Engineer: A tryptophan on one of the target's strands is the landmark of this site. The target is an ester cyclase from Pseudorhodoferax sp. Leaf265, and the binder an 86-residue minibinder.

Target sequence, possibly a single domain: MVTDTTDLGEAAKAVIRRNTAEVQGGGNWALFDELFADEFLDHTPQPHCTPDKAGALGLYKKLREAFPDFHAVIHWQRADGDVVTTFKTYHGTHQGDFLGIPASGKSIQFETVDAMRVQGGKITEHWGVANLYSVLTQLDALPR

Starting binder: GEDYGLSEEERRFLKEFLAKYGIEQLLRQLVSYAKHFDPFREIALEFNKRFFQREYDKTEHPEMRRALRLLIRIVEAMQEELRRRQ

Computed backbone of the complex, before any changes:
């Protein structure tokens, strides 16, 4: 794996790590507002999410409502210019409603890879493999 | 290539299957990766192929196996197109 050693790449990685740990894993919504550009565009929005800043915030909040212990372990990051690719595993315990599925008490984990563009210290774009299929399978919502 | 080497029946089956389970976003996400810059597109395609293969190996449900195999073929077509441009 190639690690980006440039100052711009390292700064971009740090923004993404703060979003992952403090926003997604910590519920720091004031920090979300600071880290995401007002014109943020999600190229790969999840079902029922608008492809903008409000959509990303809504998704993050729903995840924490369903999985109050939601958090991620980052495995690696790679910077290519102002875009950072991150490979991580999310973890959570299903303790609230998720997509109409009542709390089951099950532990879930799913790998994802995403890319985020960081400009002026703010996240402006996202592309991601958000593996809803894996989550639904682990919650027994898909046929076996 | 909107057909990805799949027949019309195969494409219709896949779309209907994904919509039935509320996971039609998977196909839209794969198409979106083709518009992204090359390093992420390659990584995302390989990630999805490995994921679909793992799920294929786990399930015994015939329609799920068929859907996953078609998704793998779509990803492979996208990977081949990427290689042709190199």
């Amino acid at each position: 794996m190639v690690t980006d050693t440039t100052d711009l790449g390292e700064a971009a990685k740090a923004v993404i790590r703060r979003n992952t740990a403090e926003v997604q894993g910590g519920g720091n919504w004031a920090l979300f507002d600071e880290l995401f550009a007002d014109e943020f565009l999600d190229h790969t929005p999840q079902p029922h999410c608008t492809p903008d800043k409000a959509g990303a915030l809504g998704l993050y909040k729903k995840l924490r409502e369903a999985f109050p212990d939601f958090h991620a372990v980052i495995h690696w990051q790679r910077a290519d210019g102002d875009v950072v690719t991150t490979f991580k595993t999310y973890h959570g315990t299903h303790q609230g409603d998720f997509l109409g599925i009542p709390a089951s008490g099950k532990s879930i984990q799913f790998e994802t890879v995403d890319a985020m563009r960081v400009q002026g210290g703010k996240i402006t774009e996202h592309w991601g493999v958000a593996n809803l299929y894996s989550v639904l399978t682990q919650l027994d919502a898909l046929p076996r | 290539g909107e057909d990805y080497g799949l027949s019309e029946e195969e494409r219709r089956f896949l779309k209907e299957f994904l919509a039935k389970y509320g996971i039609e976003q998977l196909l839209r996400q794969l198409v979106s990766y083709a518009k992204h810059f090359d390093p992420f597109r390659e990584i995302a395609l390989e990630f999805n192929k490995r994921f679909f293969q793992r799920e294929y190996d786990k399930t015994e449900h015939p329609e799920m196996r068929r859907a996953l195999r078609l998704l793998i073929r779509i990803v492979e077509a996208m990977q081949e197109e990427l290689r042709r441009r190199q």

How do they fit together?

Analyst: All structures and binding changes here are computed, not measured. The binder's second and third helices lie across target strands bearing that tryptophan, Trp127, along with Val113 and Val129. Other binder residues meet target Tyr133, on a helix, and the tail from Leu142 to Arg144. Each trial alters the working design, the best binder so far.

Engineer: Could p.Phe40Ser with p.Ile43Glu, both in helix 3, boost binding?

Analyst: No, they are predicted to reduce it. Phe40 lies against target Val113, Asp114, Ala115 and Trp127, whereas serine touches only Thr85. Position 43 trades packing on target Trp76 for a salt bridge to Arg78, which probably cannot repay the lost nonpolar contact.

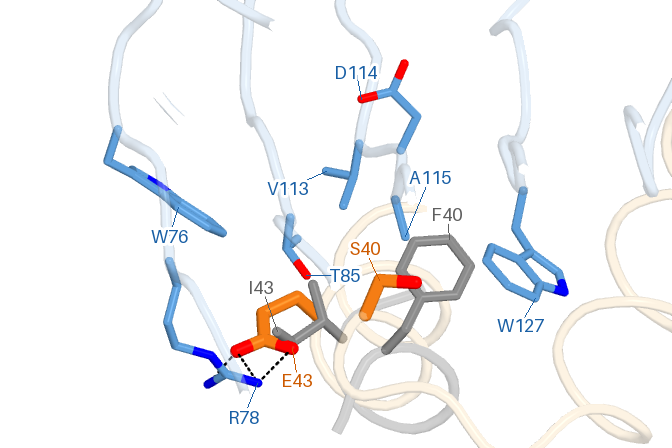
Binder p.Phe40Ser and p.Ile43Glu near target Trp76, Arg78 and Trp127, with old side chains gray, new ones orange and target residues blue. In every panel, a dashed line is a polar contact in that particular model; some don't hold up in repeat predictions, and the text doesn't count them.

Engineer: Does p.Glu55Tyr in helix 3, with p.Thr59Asn in the following loop, improve on the working design?

Analyst: No, predicted binding declines. Tyr55 leaves target Tyr133 for Ser134 and Thr137, and the hydrogen bond from position 59 shifts from the target's Arg144 backbone to that of Pro143. Binder Ile43 also loses target Trp76, so the new contacts may come at the expense of fit elsewhere.

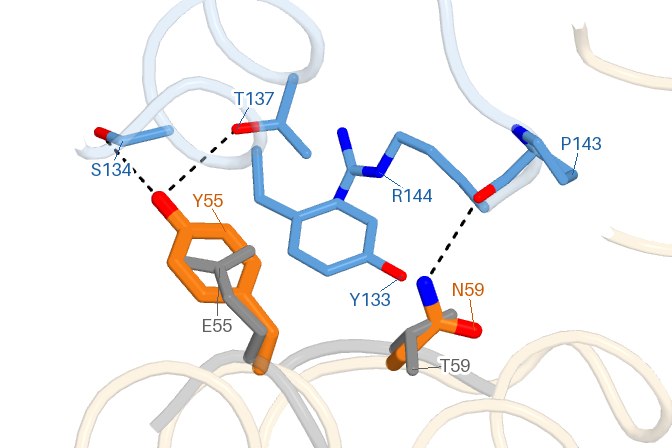
Binder p.Glu55Tyr and p.Thr59Asn with target Tyr133, Ser134, Thr137, Pro143 and Arg144.

Engineer: Does p.Tyr21Arg in helix 1, with p.Phe51Ala in helix 3, strengthen the hold?

Analyst: No, modelled binding gets far weaker. Tyr21 rests on target Leu142 and Pro143, and Phe51 on target Tyr133 and Ser134. With both rings gone, no reliable arrangement emerges, so there are no new contacts to interpret.

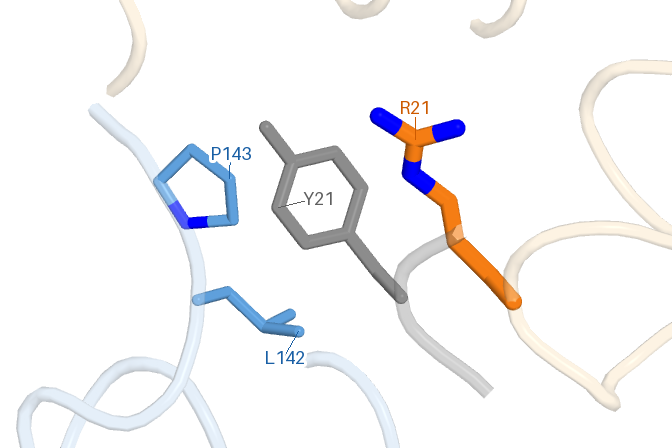
Binder p.Tyr21Arg beside target Leu142 and Pro143.

Engineer: Would you expect p.Phe47Ile with p.Glu55Met, both in helix 3, to destabilise the complex?

Analyst: Yes, the predicted loss is large. Phe47 spans target Phe87, Glu111, Thr112, Val113 and Val129, while the shorter, branched isoleucine reaches only Phe87. Binder Arg54 also loses its salt bridge to target Glu111. Met55 still touches target Tyr133, so I suspect the missing ring most.

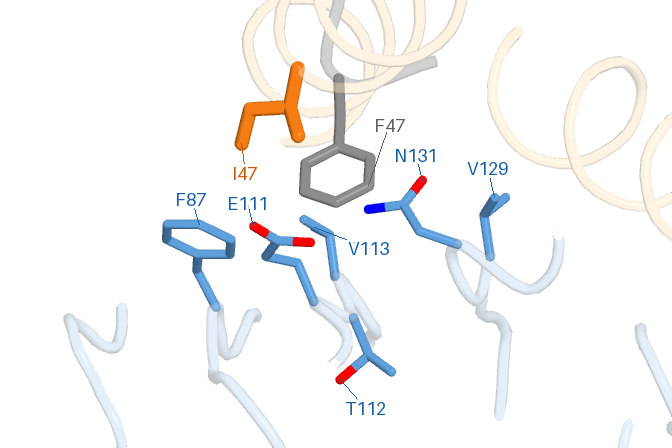
Binder p.Phe47Ile among target Phe87, Glu111, Val113 and Val129.

Engineer: Could p.Tyr21Arg boost binding when paired with p.Phe51Gln?

Analyst: No, it is expected to fall sharply. The same rings leave the target's tail and Tyr133, and again the binder's placement is uncertain. Both pairs include Arg21, so neither shows what changing position 51 does alone.

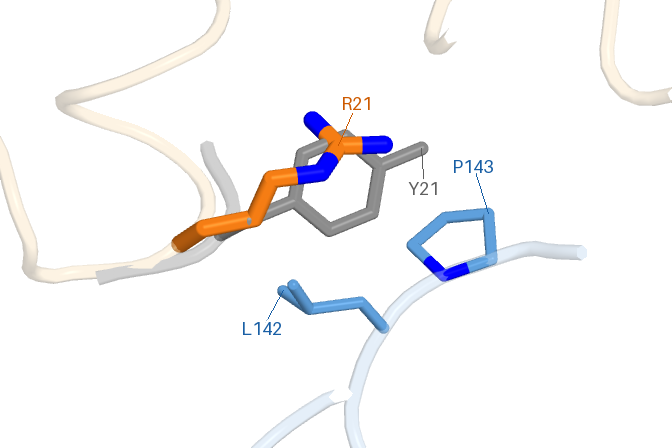
Binder p.Tyr21Arg with target Leu142 and Pro143.

Engineer: Is binding improved by p.His36Ile, in the loop before helix 3, with p.Phe40Leu?

Analyst: No, computed binding declines. Ile36 still touches target Trp127 but cannot make histidine's hydrogen bond to it. Leu40 keeps target Ala115 and Trp127 while losing Val113 and Asp114. Being hydrophobic may not be enough here without reach or a polar partner.

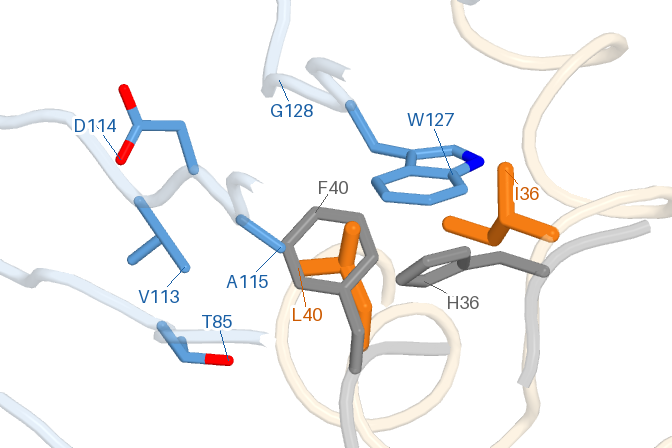
Binder p.Phe40Leu and p.His36Ile near target Val113, Ala115 and Trp127.

Engineer: Does p.Phe40Leu with p.Phe51Leu strengthen the hold?

Analyst: No, it becomes far weaker in the prediction. The rings against target Trp127 and Tyr133 both give way to smaller side chains, and no trustworthy pose remains. Leu40 allowed one in the previous trial, which suggests that Leu51 or the combination adds to the damage.

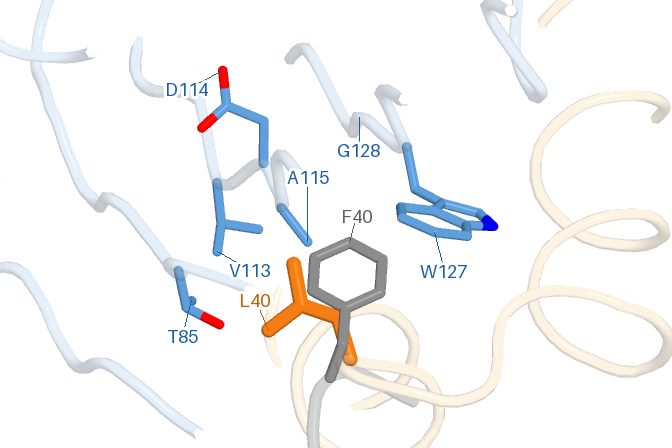
Binder p.Phe40Leu near target Val113, Ala115 and Trp127.

Engineer: Would p.Phe37Pro, in the loop before helix 3, and p.Asn48Gln, within that helix, destabilise the complex?

Analyst: No, the complex is predicted to be more stable, and this becomes the working design. Position 37 moves from target Val83 to Trp127, and proline may stiffen the loop. Asn48 only grazes target Val129, whereas the longer glutamine hydrogen-bonds to the Ala130 backbone. Either could explain the gain, which comes despite binder Tyr33 losing target Thr44 and Gly128.

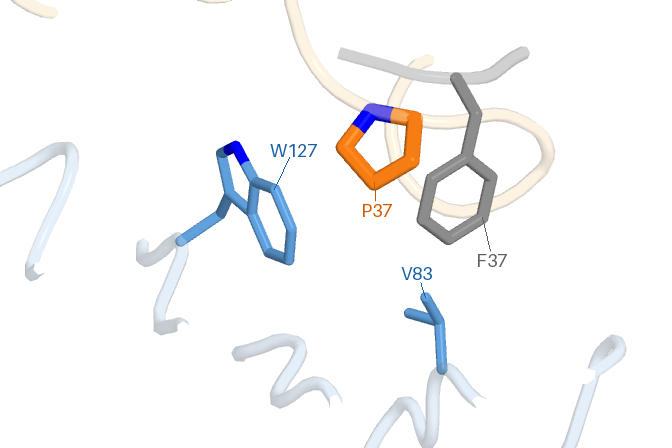
Binder p.Phe37Pro with target Val83 and Trp127.

Engineer: Could p.Pro37Phe with p.Ile43Ala boost binding?

Analyst: No, a large drop is predicted. Phe37 returns from target Trp127 to Val83, and Ala43 loses Trp76, only brushing Val113. Binder Gln48 loses its backbone partner too. Phe37 was tolerated at the start, so shrinking Ile43 plausibly contributes.

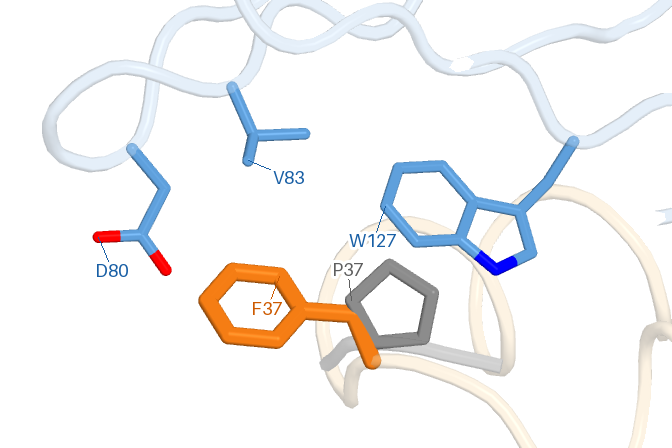
Binder p.Pro37Phe near target Asp80, Val83 and Trp127.

Engineer: Does p.Lys35Ile in helix 2, with p.Phe51Asn, improve on the working design?

Analyst: Yes, predicted binding improves, and both are carried forward. Lys35 makes only faint contact with target Trp127, as does Ile35 with Trp127 and His43. Asn51 replaces ring packing on target Tyr133 and Ser134 with a hydrogen bond to Tyr133. So position 51 can do without a ring. A short amide may suit it, though the earlier replacements had different partners and backgrounds.

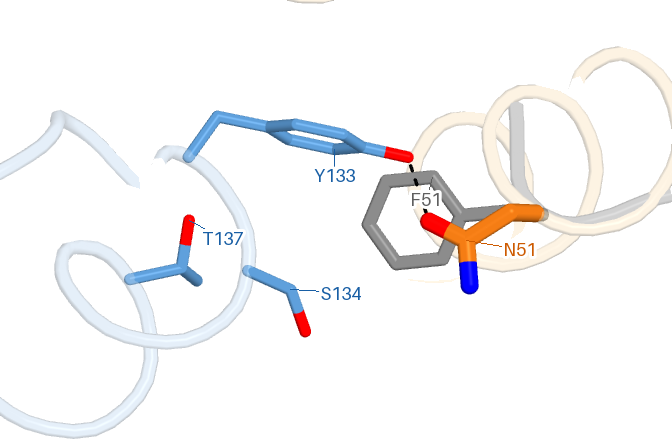
Binder p.Phe51Asn beside target Tyr133, Ser134 and Thr137.

Engineer: Does p.Tyr21His, with p.Gln29Glu in helix 2, strengthen the hold?

Analyst: No, modelled binding stays roughly where it was, and the working design stands. His21 keeps target Pro143 but loses Leu142. Position 29 swaps packing on target Ala130 for a hydrogen bond to its backbone, while binder Tyr33 loses its own bond there. The changes may cancel.

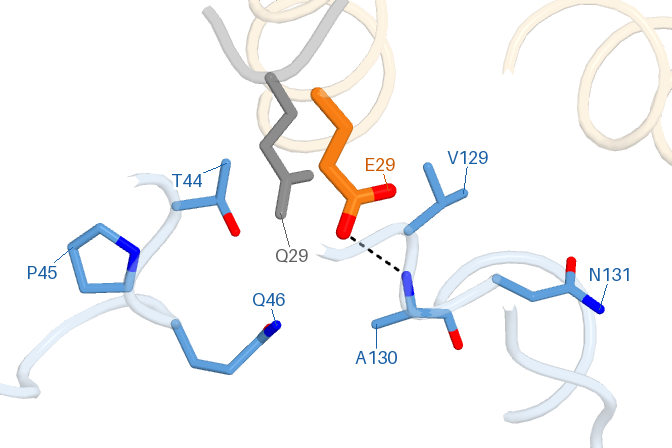
Binder p.Gln29Glu near target Val129, Ala130 and Asn131.

Engineer: Would you expect p.Tyr33His in helix 2, with p.Met64His in helix 4, to destabilise the complex?

Analyst: Yes, the prediction is a less stable complex. Tyr33 touches target Val129 and bonds to the Ala130 backbone, while the shorter histidine finds no lasting partner. His64 keeps methionine's contacts with target Leu142 and Pro143 and adds a bond to the Pro143 backbone, apparently too little to compensate.

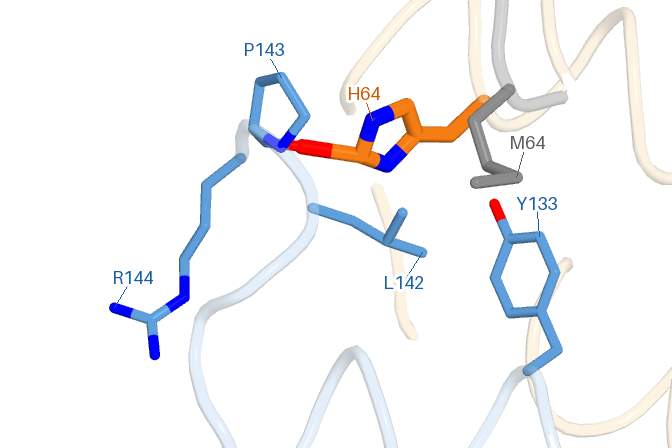
Binder p.Met64His beside target Tyr133, Leu142 and Pro143.

Engineer: Could p.Tyr21Ala, with p.Arg54Tyr in helix 3, boost binding?

Analyst: No, it is expected to stay level, so neither is kept. Ala21 still touches target Pro143, though not Leu142, and Tyr54 gives up the salt bridge to target Glu111 without a replacement. New backbone bonds from binder Asn51 and Phe52 to target Tyr133 may offset this. Neither the ring nor the salt bridge looks indispensable.

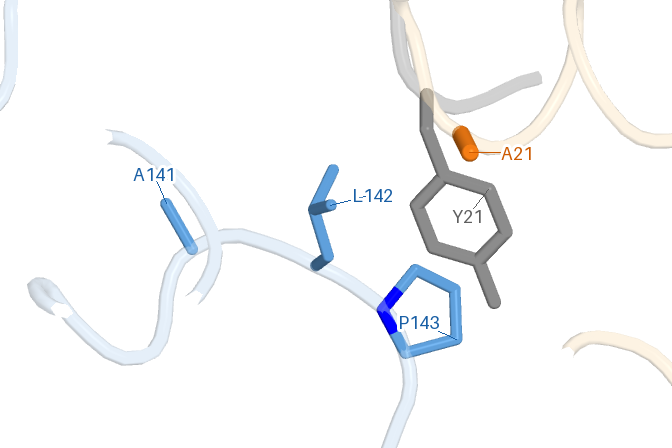
Binder p.Tyr21Ala near target Ala141, Leu142 and Pro143.

Engineer: Is binding improved by p.Phe17Ala in helix 1 with p.Thr59Val?

Analyst: Yes, computed binding improves, giving a new working design. Phe17 only skims target Pro143, and alanine has no stable contact. Val59 packs against target Arg144, where the similarly shaped threonine bonded to the backbone. Binder Gln25 and Leu26 now reach target Leu132, so the benefit may come from a slight repositioning.

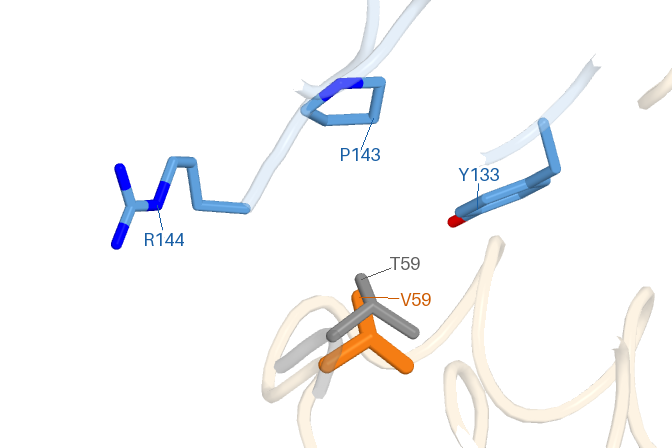
Binder p.Thr59Val with target Tyr133, Pro143 and Arg144.

Engineer: Does p.His36Arg, with p.Arg50Pro in helix 3, strengthen the hold?

Analyst: No, it is predicted to be far weaker. Arg36 lies on target Trp127 as histidine does, and neither residue at position 50 steadily touches the target, so their own contacts explain little. Proline may disrupt the helix carrying binder Phe40 and Phe47. Binder Gln29 also loses target Val129 and Ala130.

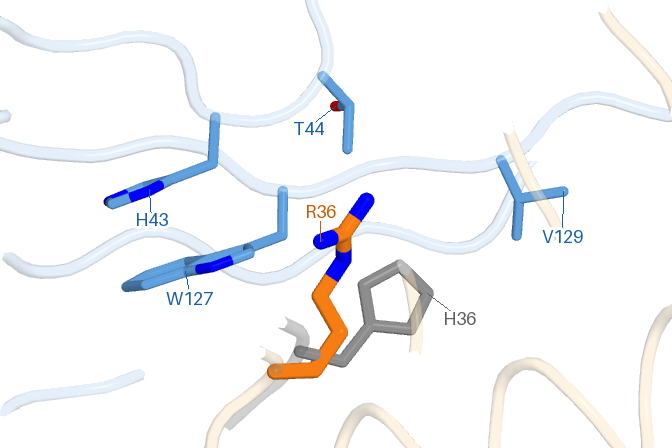
Binder p.His36Arg near target His43, Trp127 and Val129.

Engineer: Would p.Tyr21Asn with p.Phe47Leu destabilise the complex?

Analyst: Yes, severely, according to the prediction. Asn21 keeps target Pro143 and adds Leu142, but Leu47 loses target Phe87 and Glu111, retaining Thr112, Val113 and Val129. Helix 2 also loses target Leu132. As with isoleucine, an aliphatic side chain covers only part of the ring's footprint, the likelier cause.

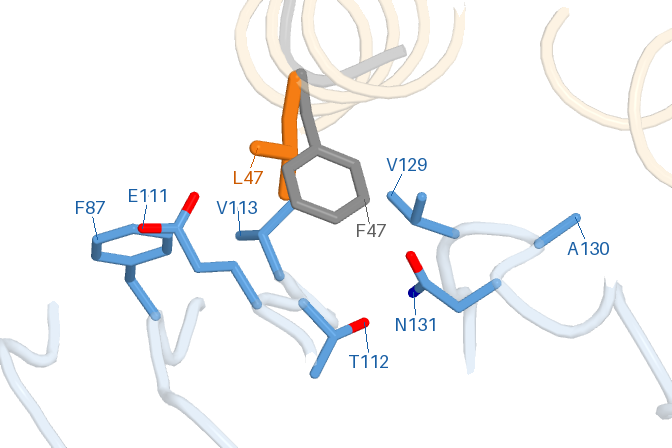
Binder p.Phe47Leu among target Phe87, Glu111, Val113 and Val129.

Engineer: Could p.Ile23Leu in helix 2, with p.Glu55Arg, boost binding?

Analyst: No, predicted binding falls steeply. Position 23 shifts from target Leu142 to Leu132 and Tyr133, while binder Leu26 loses Leu132, perhaps crowded out. Arg55 keeps target Tyr133 and adds Thr137, but reverses the charge. The contacts do not clearly account for so large a drop.

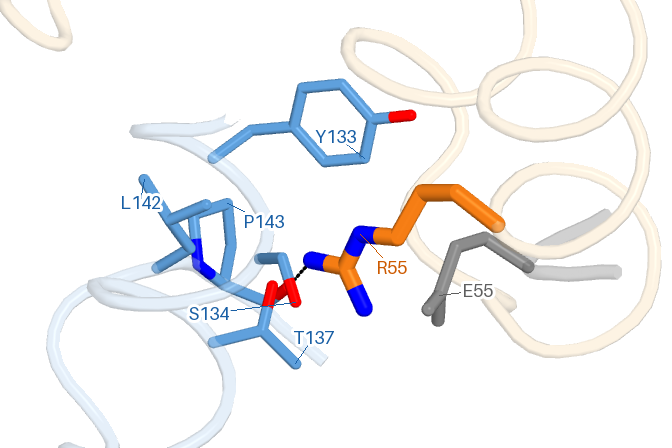
Binder p.Glu55Arg near target Tyr133, Ser134 and Thr137.

Engineer: Which design comes out best overall?

Analyst: The one carrying p.Phe17Ala, p.Lys35Ile, p.Phe37Pro, p.Asn48Gln, p.Phe51Asn and p.Thr59Val. It is predicted to bind far better than the start, with a confidently modelled interface.

Final binder: GEDYGLSEEERRFLKEALAKYGIEQLLRQLVSYAIHPDPFREIALEFQKRNFQREYDKVEHPEMRRALRLLIRIVEAMQEELRRRQ

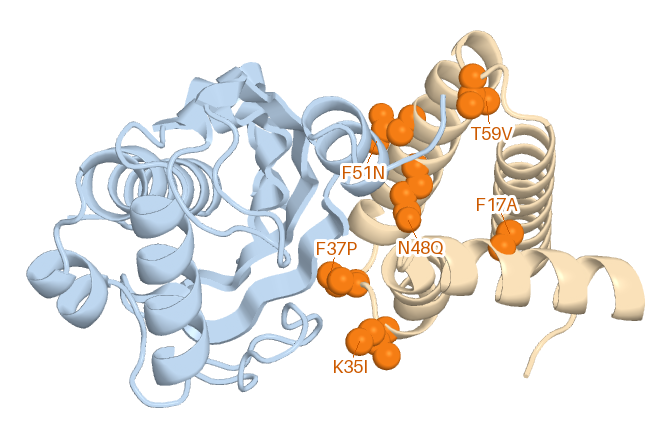
The whole final complex, with the target pale blue, the binder pale orange and side chains that differ from the start as orange spheres.

Engineer: What does this target want from a binder?

Analyst: The predictions favor a hydrophobic face on helix 3: phenylalanine at 40 against target Trp127 and Ala115, isoleucine at 43 against Trp76, and phenylalanine at 47 spanning Phe87 to Val129. Binder Ile35, His36 and Pro37 gather around target Trp127, while binder Gln25 and Leu26 cover target Leu132.

Beside that core they favor amides. In the final design, binder Gln29 bonds to the target's Ala130 backbone, Gln48 rests on target Val129, and Asn51 now bonds to target Asn131. Binder Glu55 lies on target Tyr133, and Val59 and the backbone after it hold the target's tail. Positions 21 and 54 appear more forgiving.

They disfavor smaller side chains at 40, 43 and 47, proline in the middle of helix 3, and the replacements tried for Glu55. Since every substitution comes in a pair, each of these preferences is an inference.